The target is tachylectin from Geodermatophilaceae.

Target sequence: MAPNVTFYRSDDGALSVGHIDGSVLTFENQGGAAPNRTHIVTIGPDVLFYRSDDGTFFVGRIDSSGHLIGSQSGSTVQDWTHIVTIGSNVLFYRSDDGEFSVGHIDSSGHLVETHSNRVAPNWTHIRAVGYNVLLYRSDDGKFSVGHIDSSGHLVETHSSGSASNWTHIVAVG

Starting nanobody, numbered sequentially along the chain: EVQLVESGGGLVQAGGSLRLSCVASGIISDYVAVAWYRQPPGNERDWVATIERSRTFYADSVKGRFTVSRDNAKNTLYLQMNSLEPEDTATYYCWDELRSIWGQGTLVTVSS

Predicted complex (target, then binder):
């Protein structure tokens, strides 16, 4: 099966799933209902949609035919600023106060929280790097490294400083 | 299996009002986004309005004239359409995002 890509339009909530077959993109409109979603991430075969100002979320899964099929609609904490997938886990982070939640999508397609706590506020960039997560604050160049352990808990392992004002951070390899 | 059935369409004069209903055969959680769409004759379906929990969202062409609401005790969603214009003529559908299901539609005709 060719790779799948999900398109979302925030103004009206429209959704399409497409795939590139050889060198051609094809896609179909799948309907859509929920405008103004602010974050969309993938976790394995699942896609999580989130709206920060009210905390609502929707989970769907791309099936073997390439169609997005919903599995959960629900509500969680408002104002997550970063949502990052690390392996099969998803990390939600709010920069203003450093609050976070770690979760995963279970076999029924439902978001399950495994850990919540607080880390330092004002991380501007959060990236998965292999098994690890890197948190970076551009204002002072500080960084923190951590990982999600086997119990689904975020564990910080290292912090230090770097040059400030990095604008782009991407994982390699 | 949940089914959606729209009703309340009909012929109305420009400037008039109609209230459409979308009755679900089973319970739809408040967390589920449900949308009204419309398909004008010879055209594609266009998004009209969405309700999700207590939040409502509207296409620019209907803001201020249409109101979407729900009555959970009756498993029913409503679209109140005021100040109707001939351009509102369409078959109106409701759509459940979680289940990816459409109703069968109800025709609204707005005459000049």
């Amino acid at each position: 099966m060719a790779p799948n890509v999900t398109f979302y339009r925030s103004d009206d909530g429209a959704l399409s799933v497409g795939h590139i077959d050889g060198s051609v993109l094809t896609f179909e409109n799948q309907g859509g209902a929920a405008p103004n979603r602010t974050h969309i991430v993938t976790i394995g075969p699942d896609v999580l949609f989130y709206r920060s100002d009210d905390g609502t979320f929707f989970v769907g899964r791309i099936d073997s035919s390439g169609h997005l099929i919903g599995s959960q609609s629900g509500s969680t904490v408002q104002d997550w600023t970063h949502i990052v997938t690390i392996g099969s886990n998803v990390l939600f982070y709010r920069s203003d106060d450093g609050e976070f939640s770690v979760g995963h999508i279970d076999s029924s397609g439902h978001l399950v929280e495994t850990h919540s706590n607080r880390v330092a506020p004002n991380w501007t960039h959060i990236r998965a790097v292999g098994y690890n997560v890197l948190l970076y604050r551009s204002d002072d160049g500080k960084f923190s490294v951590g990982h999600i352990d086997s119990s689904g808990h975020l564990v910080e392992t290292h912090s230090s400083g770097s040059a400030s004002n990095w604008t782009h951070i991407v994982a390699v390899g | 299996e949940v089914q959606l059935v729209e009703s309340g369409g009909g012929l109305v004069q420009a400037g008039g009002s109609l209230r459409l209903s979308c009755v679900a055969s089973g319970i739809i959680s408040d967390y589920v986004a449900v949308a009204w769409y419309r398909q004008p004759p010879g055209n594609e379906r266009d998004w009209v309005a969405t309700i999700e929990r207590s939040r409502t969202f509207y296409a620019d062409s209907v803001k201020g004239r249409f109101t979407v609401s729900r009555d959970n005790a009756k498993n029913t969603l409503y679209l109140q359409m005021n100040s109707l214009e001939p351009e509102d003529t369409a078959t109106y559908y409701c759509w459940d995002e979680l289940r990816s299901i459409w109703g069968q539609g109800t025709l609204v005709t707005v005459s000049s």

Every structure and binding effect described here is computed rather than measured.

Round 1. Is the binder mutation Glu97Gly an upgrade?

Result: No, a large predicted downgrade. Glu97, in CDR3, forms a salt bridge with target Arg37 and rests against target Ala33 and Phe58. Glycine has no side chain to do either job, and the variant cannot be placed reliably on the target. The starting design remains the running best.

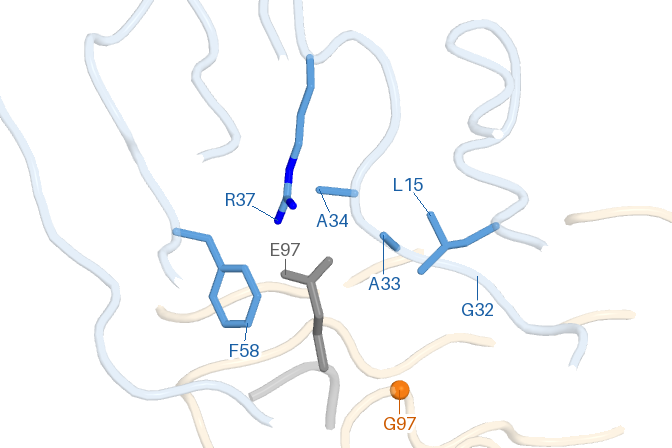
Glu97Gly near target Ala33, Arg37 and Phe58, with the old side chain gray, the new residue orange and target residues blue. In every panel, a dashed line is a polar contact in that particular model; a bond that most other predictions lack is treated as absent in the text.

Round 2. What does Glu97Ser do to binding strength?

Result: Predicted strength falls sharply, and again no convincing binding mode emerges. Serine is polar and less flexible than glycine, but short and uncharged, which suggests that the missing reach and charge matter more than loop flexibility.

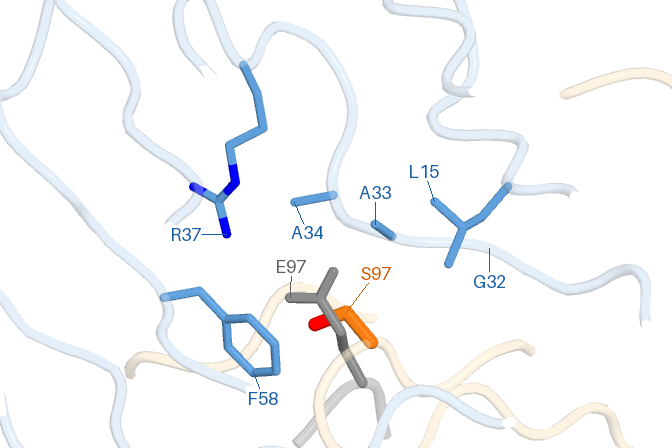
Glu97Ser near target Ala33, Arg37 and Phe58.

Round 3. Does Phe57Met + Leu98Thr give better affinity than the running best?

Result: No, far poorer predicted affinity. Phe57 in CDR2 lies against target Pro35 and Arg51, while Leu98 in CDR3 covers the target strand from Gly70 to Gln72. Losing a ring and shortening a hydrophobic side chain may weaken both patches, but the variant's placement is uncertain, and neither mutation can be blamed alone.

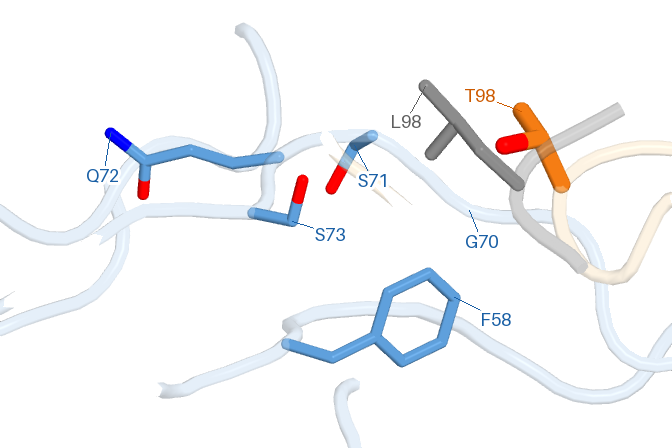
Leu98Thr beside target Phe58 and Gly70 to Ser73.

Round 4. Is Phe57Trp better, worse or a tie?

Result: Better, by prediction. Tryptophan keeps the contacts with target Pro35 and Arg51 and adds a hydrogen bond to target Asn36. Binder Ala33 and Ala35 lose touch with target Ala33, and binder Thr50 loses its hydrogen bond to that residue's backbone. A broader ring with a polar NH apparently outweighs those losses. Trp57 is carried forward.

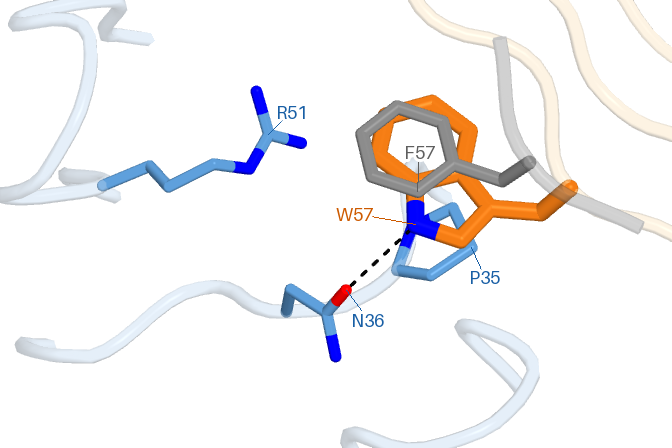
Phe57Trp with target Pro35, Asn36 and Arg51.

Round 5. Is Glu52Gln, in CDR2, an upgrade?

Result: Yes, a predicted upgrade. The salt bridge to target Arg51 becomes a hydrogen bond, and glutamine also touches target Thr56. Binder Ala33, Ala35 and Thr50 regain their contacts with target Ala33, although binder Arg53 loses its hydrogen bond to target Ser75. The neutral amide may let the surrounding surface settle better, so a salt bridge is not automatically the best choice. Gln52 joins the running best.

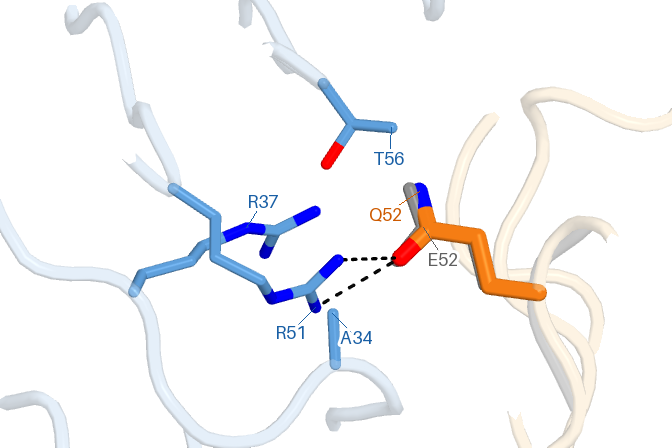
Glu52Gln near target Arg51 and Thr56.

Round 6. How does Ala35Leu + Glu97Leu affect binding strength?

Result: Predicted strength decreases, and the binder sits differently. In CDR1, Ala35 touches target Ala33, whereas Leu35 finds no consistent partner. Leu97 meets target Phe49 and Phe58 but gives up the salt bridge to target Arg37. Hydrophobic contact seems a poor substitute, though the added bulk at binder position 35 could also be responsible.

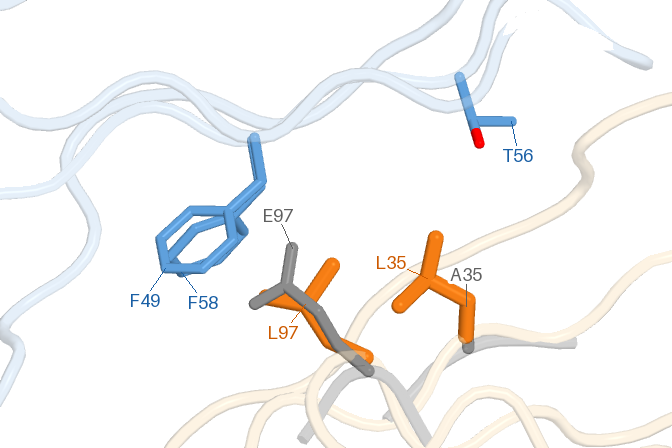
Ala35Leu + Glu97Leu near target Phe49, Thr56 and Phe58, with the old binder superimposed on the new pose.

Round 7. Does Glu97Pro improve on the affinity of the running best?

Result: No, computed affinity is far poorer, with no dependable arrangement of the complex. Proline cannot reproduce glutamate's pairing with target Arg37, may lose the contact with target Phe58, and could also distort CDR3 by constraining its backbone.

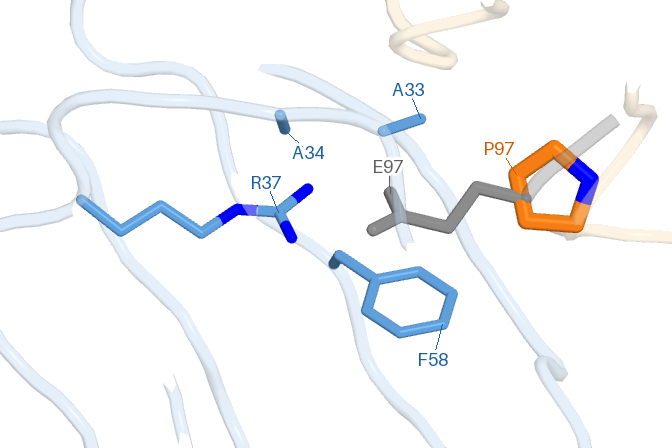
Glu97Pro overlaid on the earlier design's pose, near target Arg37 and Phe58.

Round 8. Which tag fits Arg55Tyr: better, worse or tie?

Result: Worse, as modelled. Arg55 in CDR2 forms salt bridges with target Asp53 and Asp54, despite lying near the positive target Arg51. Tyrosine merely leans on Asp54, and binder Trp57 loses its hydrogen bond to target Asn36. Attraction to the acidic loop seems worth more than relief from the nearby like charge.

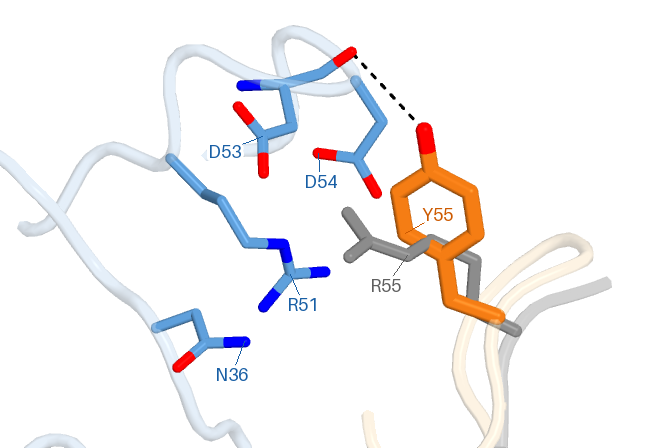
Arg55Tyr with target Asn36, Arg51, Asp53 and Asp54.

Round 9. Is Arg55Lys + Leu98Phe an upgrade?

Result: Yes, a computed upgrade. Lys55 preserves the salt bridges to target Asp53 and Asp54 and also rests on Asp54. Phe98 keeps leucine's contacts with target Phe58 and Gly70 to Gln72, including a backbone hydrogen bond to Gly70, and reaches on to Ser73.

Elsewhere, binder Tyr31 gains contact with target Thr56 and a hydrogen bond to target Ser75, and binder Glu97 bonds to the backbone of target Ala34. Binder Ala33, Ala35 and Thr50 again let go of target Ala33. Fuller coverage of the strand may explain the gain, but this round alone cannot divide the credit. Both mutations are carried forward.

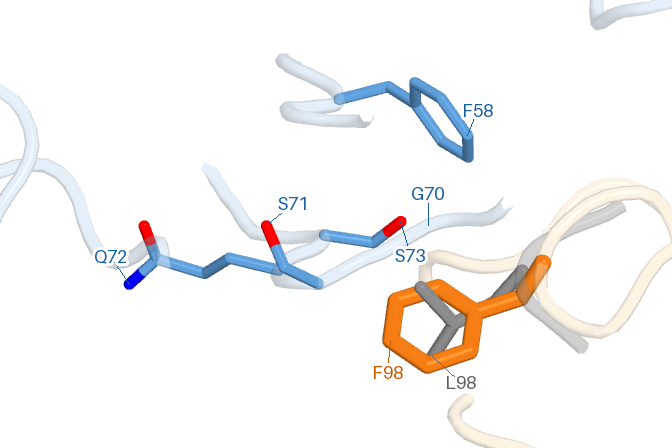
Leu98Phe beside target Phe58 and Gly70 to Ser73.

Round 10. What is the impact of Lys55Arg on binding strength?

Result: Predicted strength is essentially unaffected. Arginine pairs with target Asp53 and Asp54 as lysine does, so either positive side chain appears to serve. Because this reversal leaves Phe98 in place, it points to Leu98Phe as the main source of the previous gain. The running best keeps Lys55.

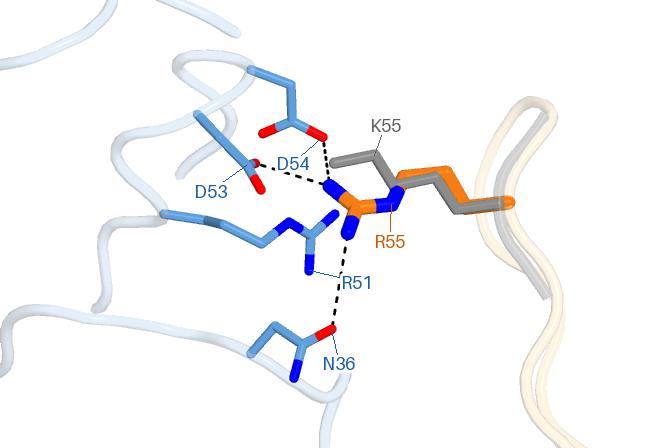
Lys55Arg near target Arg51, Asp53 and Asp54.

Round 11. Does Gln52Asp + Glu97Trp give better affinity than the running best?

Result: No, far poorer predicted affinity, and no trustworthy placement. The pair replaces both the glutamine that hydrogen-bonds to target Arg51 and the glutamate that engages target Arg37 and Ala34. A bulky, neutral tryptophan plausibly fits that polar site badly, but the shorter, charged Asp52 may contribute too.

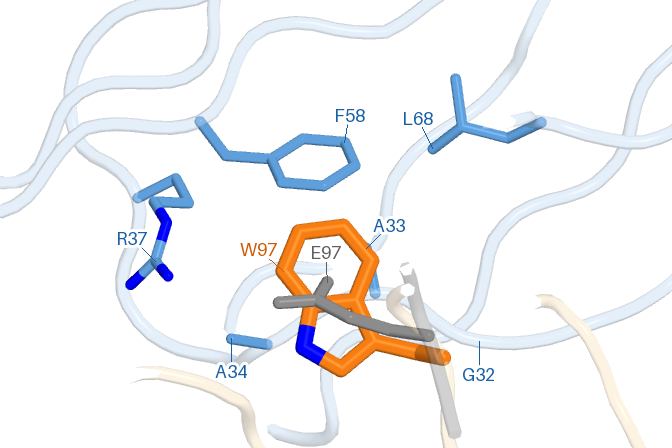
Glu97Trp near target Ala34, Arg37, Phe58 and Leu68.

Round 12. On the present running best, is Glu97Pro better, worse or a tie?

Result: Predicted to be far worse, again without a well-defined complex. Glutamate's salt bridge to target Arg37 is beyond proline, and the hydrogen bond to target Ala34 probably goes too. Having Phe98 next door in the binder evidently does not compensate.

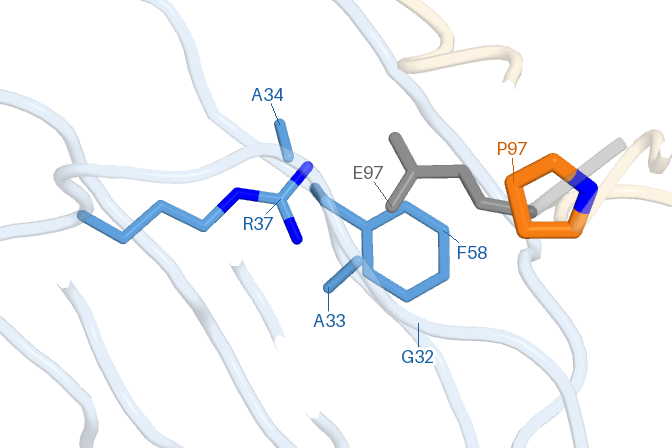
Glu97Pro overlaid on the earlier design's pose, near target Ala34, Arg37 and Phe58.

Round 13. Is Ser100Met, in CDR3, an upgrade?

Result: No, a predicted downgrade. Serine only grazes target Gln30 and His67 to Ile69. Methionine settles against His67, but binder Lys55 loses its salt bridge to target Asp54 and moves away from target Arg51. The larger side chain may nudge the whole binder, though the local contacts do not explain the loss.

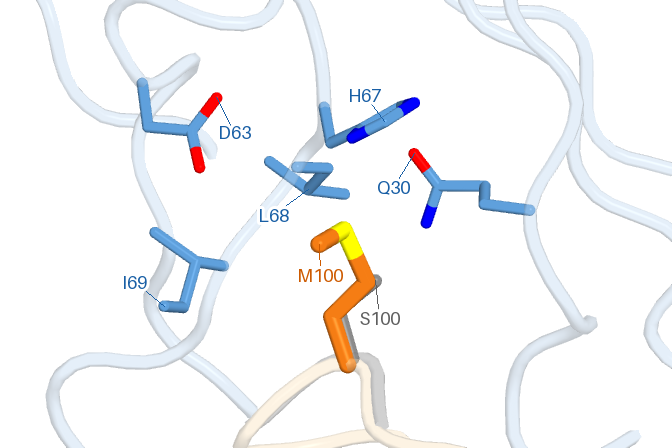
Ser100Met near target Gln30, His67, Leu68 and Ile69.

Round 14. What happens to binding strength with Lys55Tyr?

Result: Modelled strength decreases. Tyrosine still touches target Asp54 but cannot form salt bridges with it or Asp53, and binder Phe98 loses contact with target Phe58. As in round 8, the missing positive charge is the likely cause.

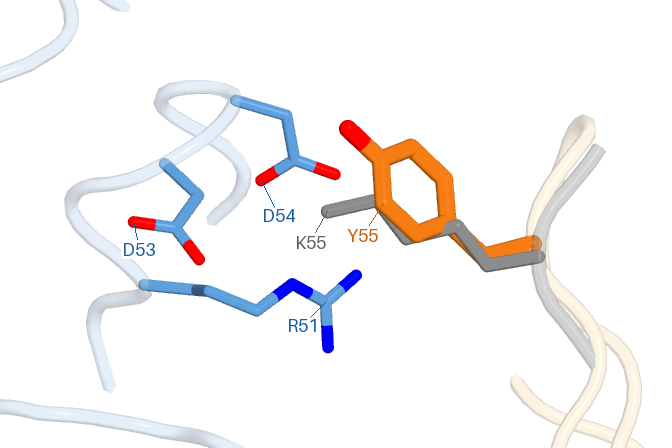
Lys55Tyr with target Arg51, Asp53 and Asp54.

Round 15. Does Tyr31Thr + Lys55Arg give better affinity than the running best?

Result: No, about equal predicted affinity. In CDR1, Tyr31 covers target Thr56 and Ser73 to Ser75, with a hydrogen bond to Ser75. Threonine covers only Ser73 and Gly74, but hydrogen-bonds with both the side chain and backbone of Ser73. Binder Arg53 picks up the bond to target Ser75, and Arg55 maintains the salt bridges. New polar contacts seem to offset the lost ring, and the running best stands.

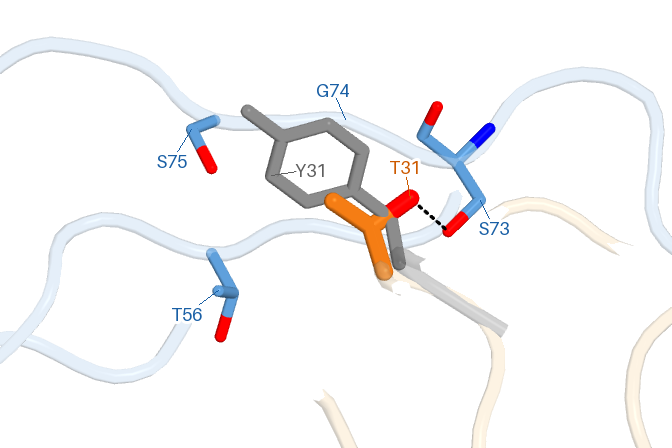
Tyr31Thr beside target Thr56 and Ser73 to Ser75.

The overall best design comes from round 9. It carries Glu52Gln + Arg55Lys + Phe57Trp + Leu98Phe, has a confidently modelled interface, and is predicted to bind far better than the start.

Final sequence: EVQLVESGGGLVQAGGSLRLSCVASGIISDYVAVAWYRQPPGNERDWVATIQRSKTWYADSVKGRFTVSRDNAKNTLYLQMNSLEPEDTATYYCWDEFRSIWGQGTLVTVSS

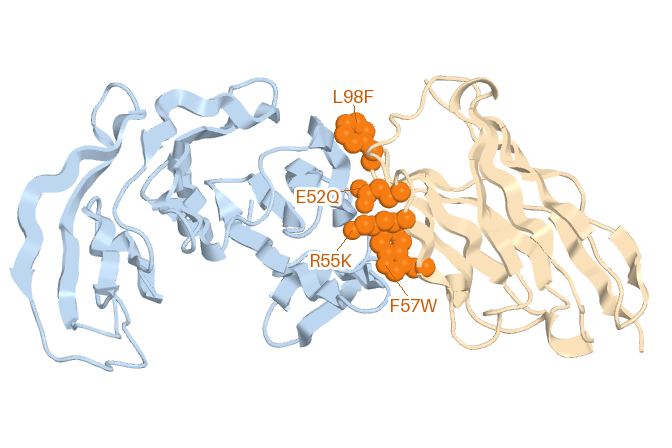
The final complex, with the target pale blue, the binder pale orange and side chains that differ from the start as orange spheres.

What, then, does this target want from a binder? Above all, the predictions favor glutamate at binder position 97, facing target Arg37, along with lysine or arginine at 55, facing target Asp53 and Asp54. They favor large aromatics nearby: tryptophan at 57 against target Pro35, Asn36 and Arg51, and phenylalanine at 98 along target Gly70 to Ser73. At 52, they prefer glutamine to glutamate as the partner for target Arg51. Binder position 31 appears to accept tyrosine or threonine. Binder Tyr37, Trp95 and Trp102 hold the target loop around Gly31 and Gly32, though their preferences are untested.

The predictions argue against replacing Glu97, trading the positive charge at 55 for tyrosine, or enlarging Ser100 to methionine. They also disfavor Met57 with Thr98, while Leu35 and Asp52 are suspect only as members of losing pairs.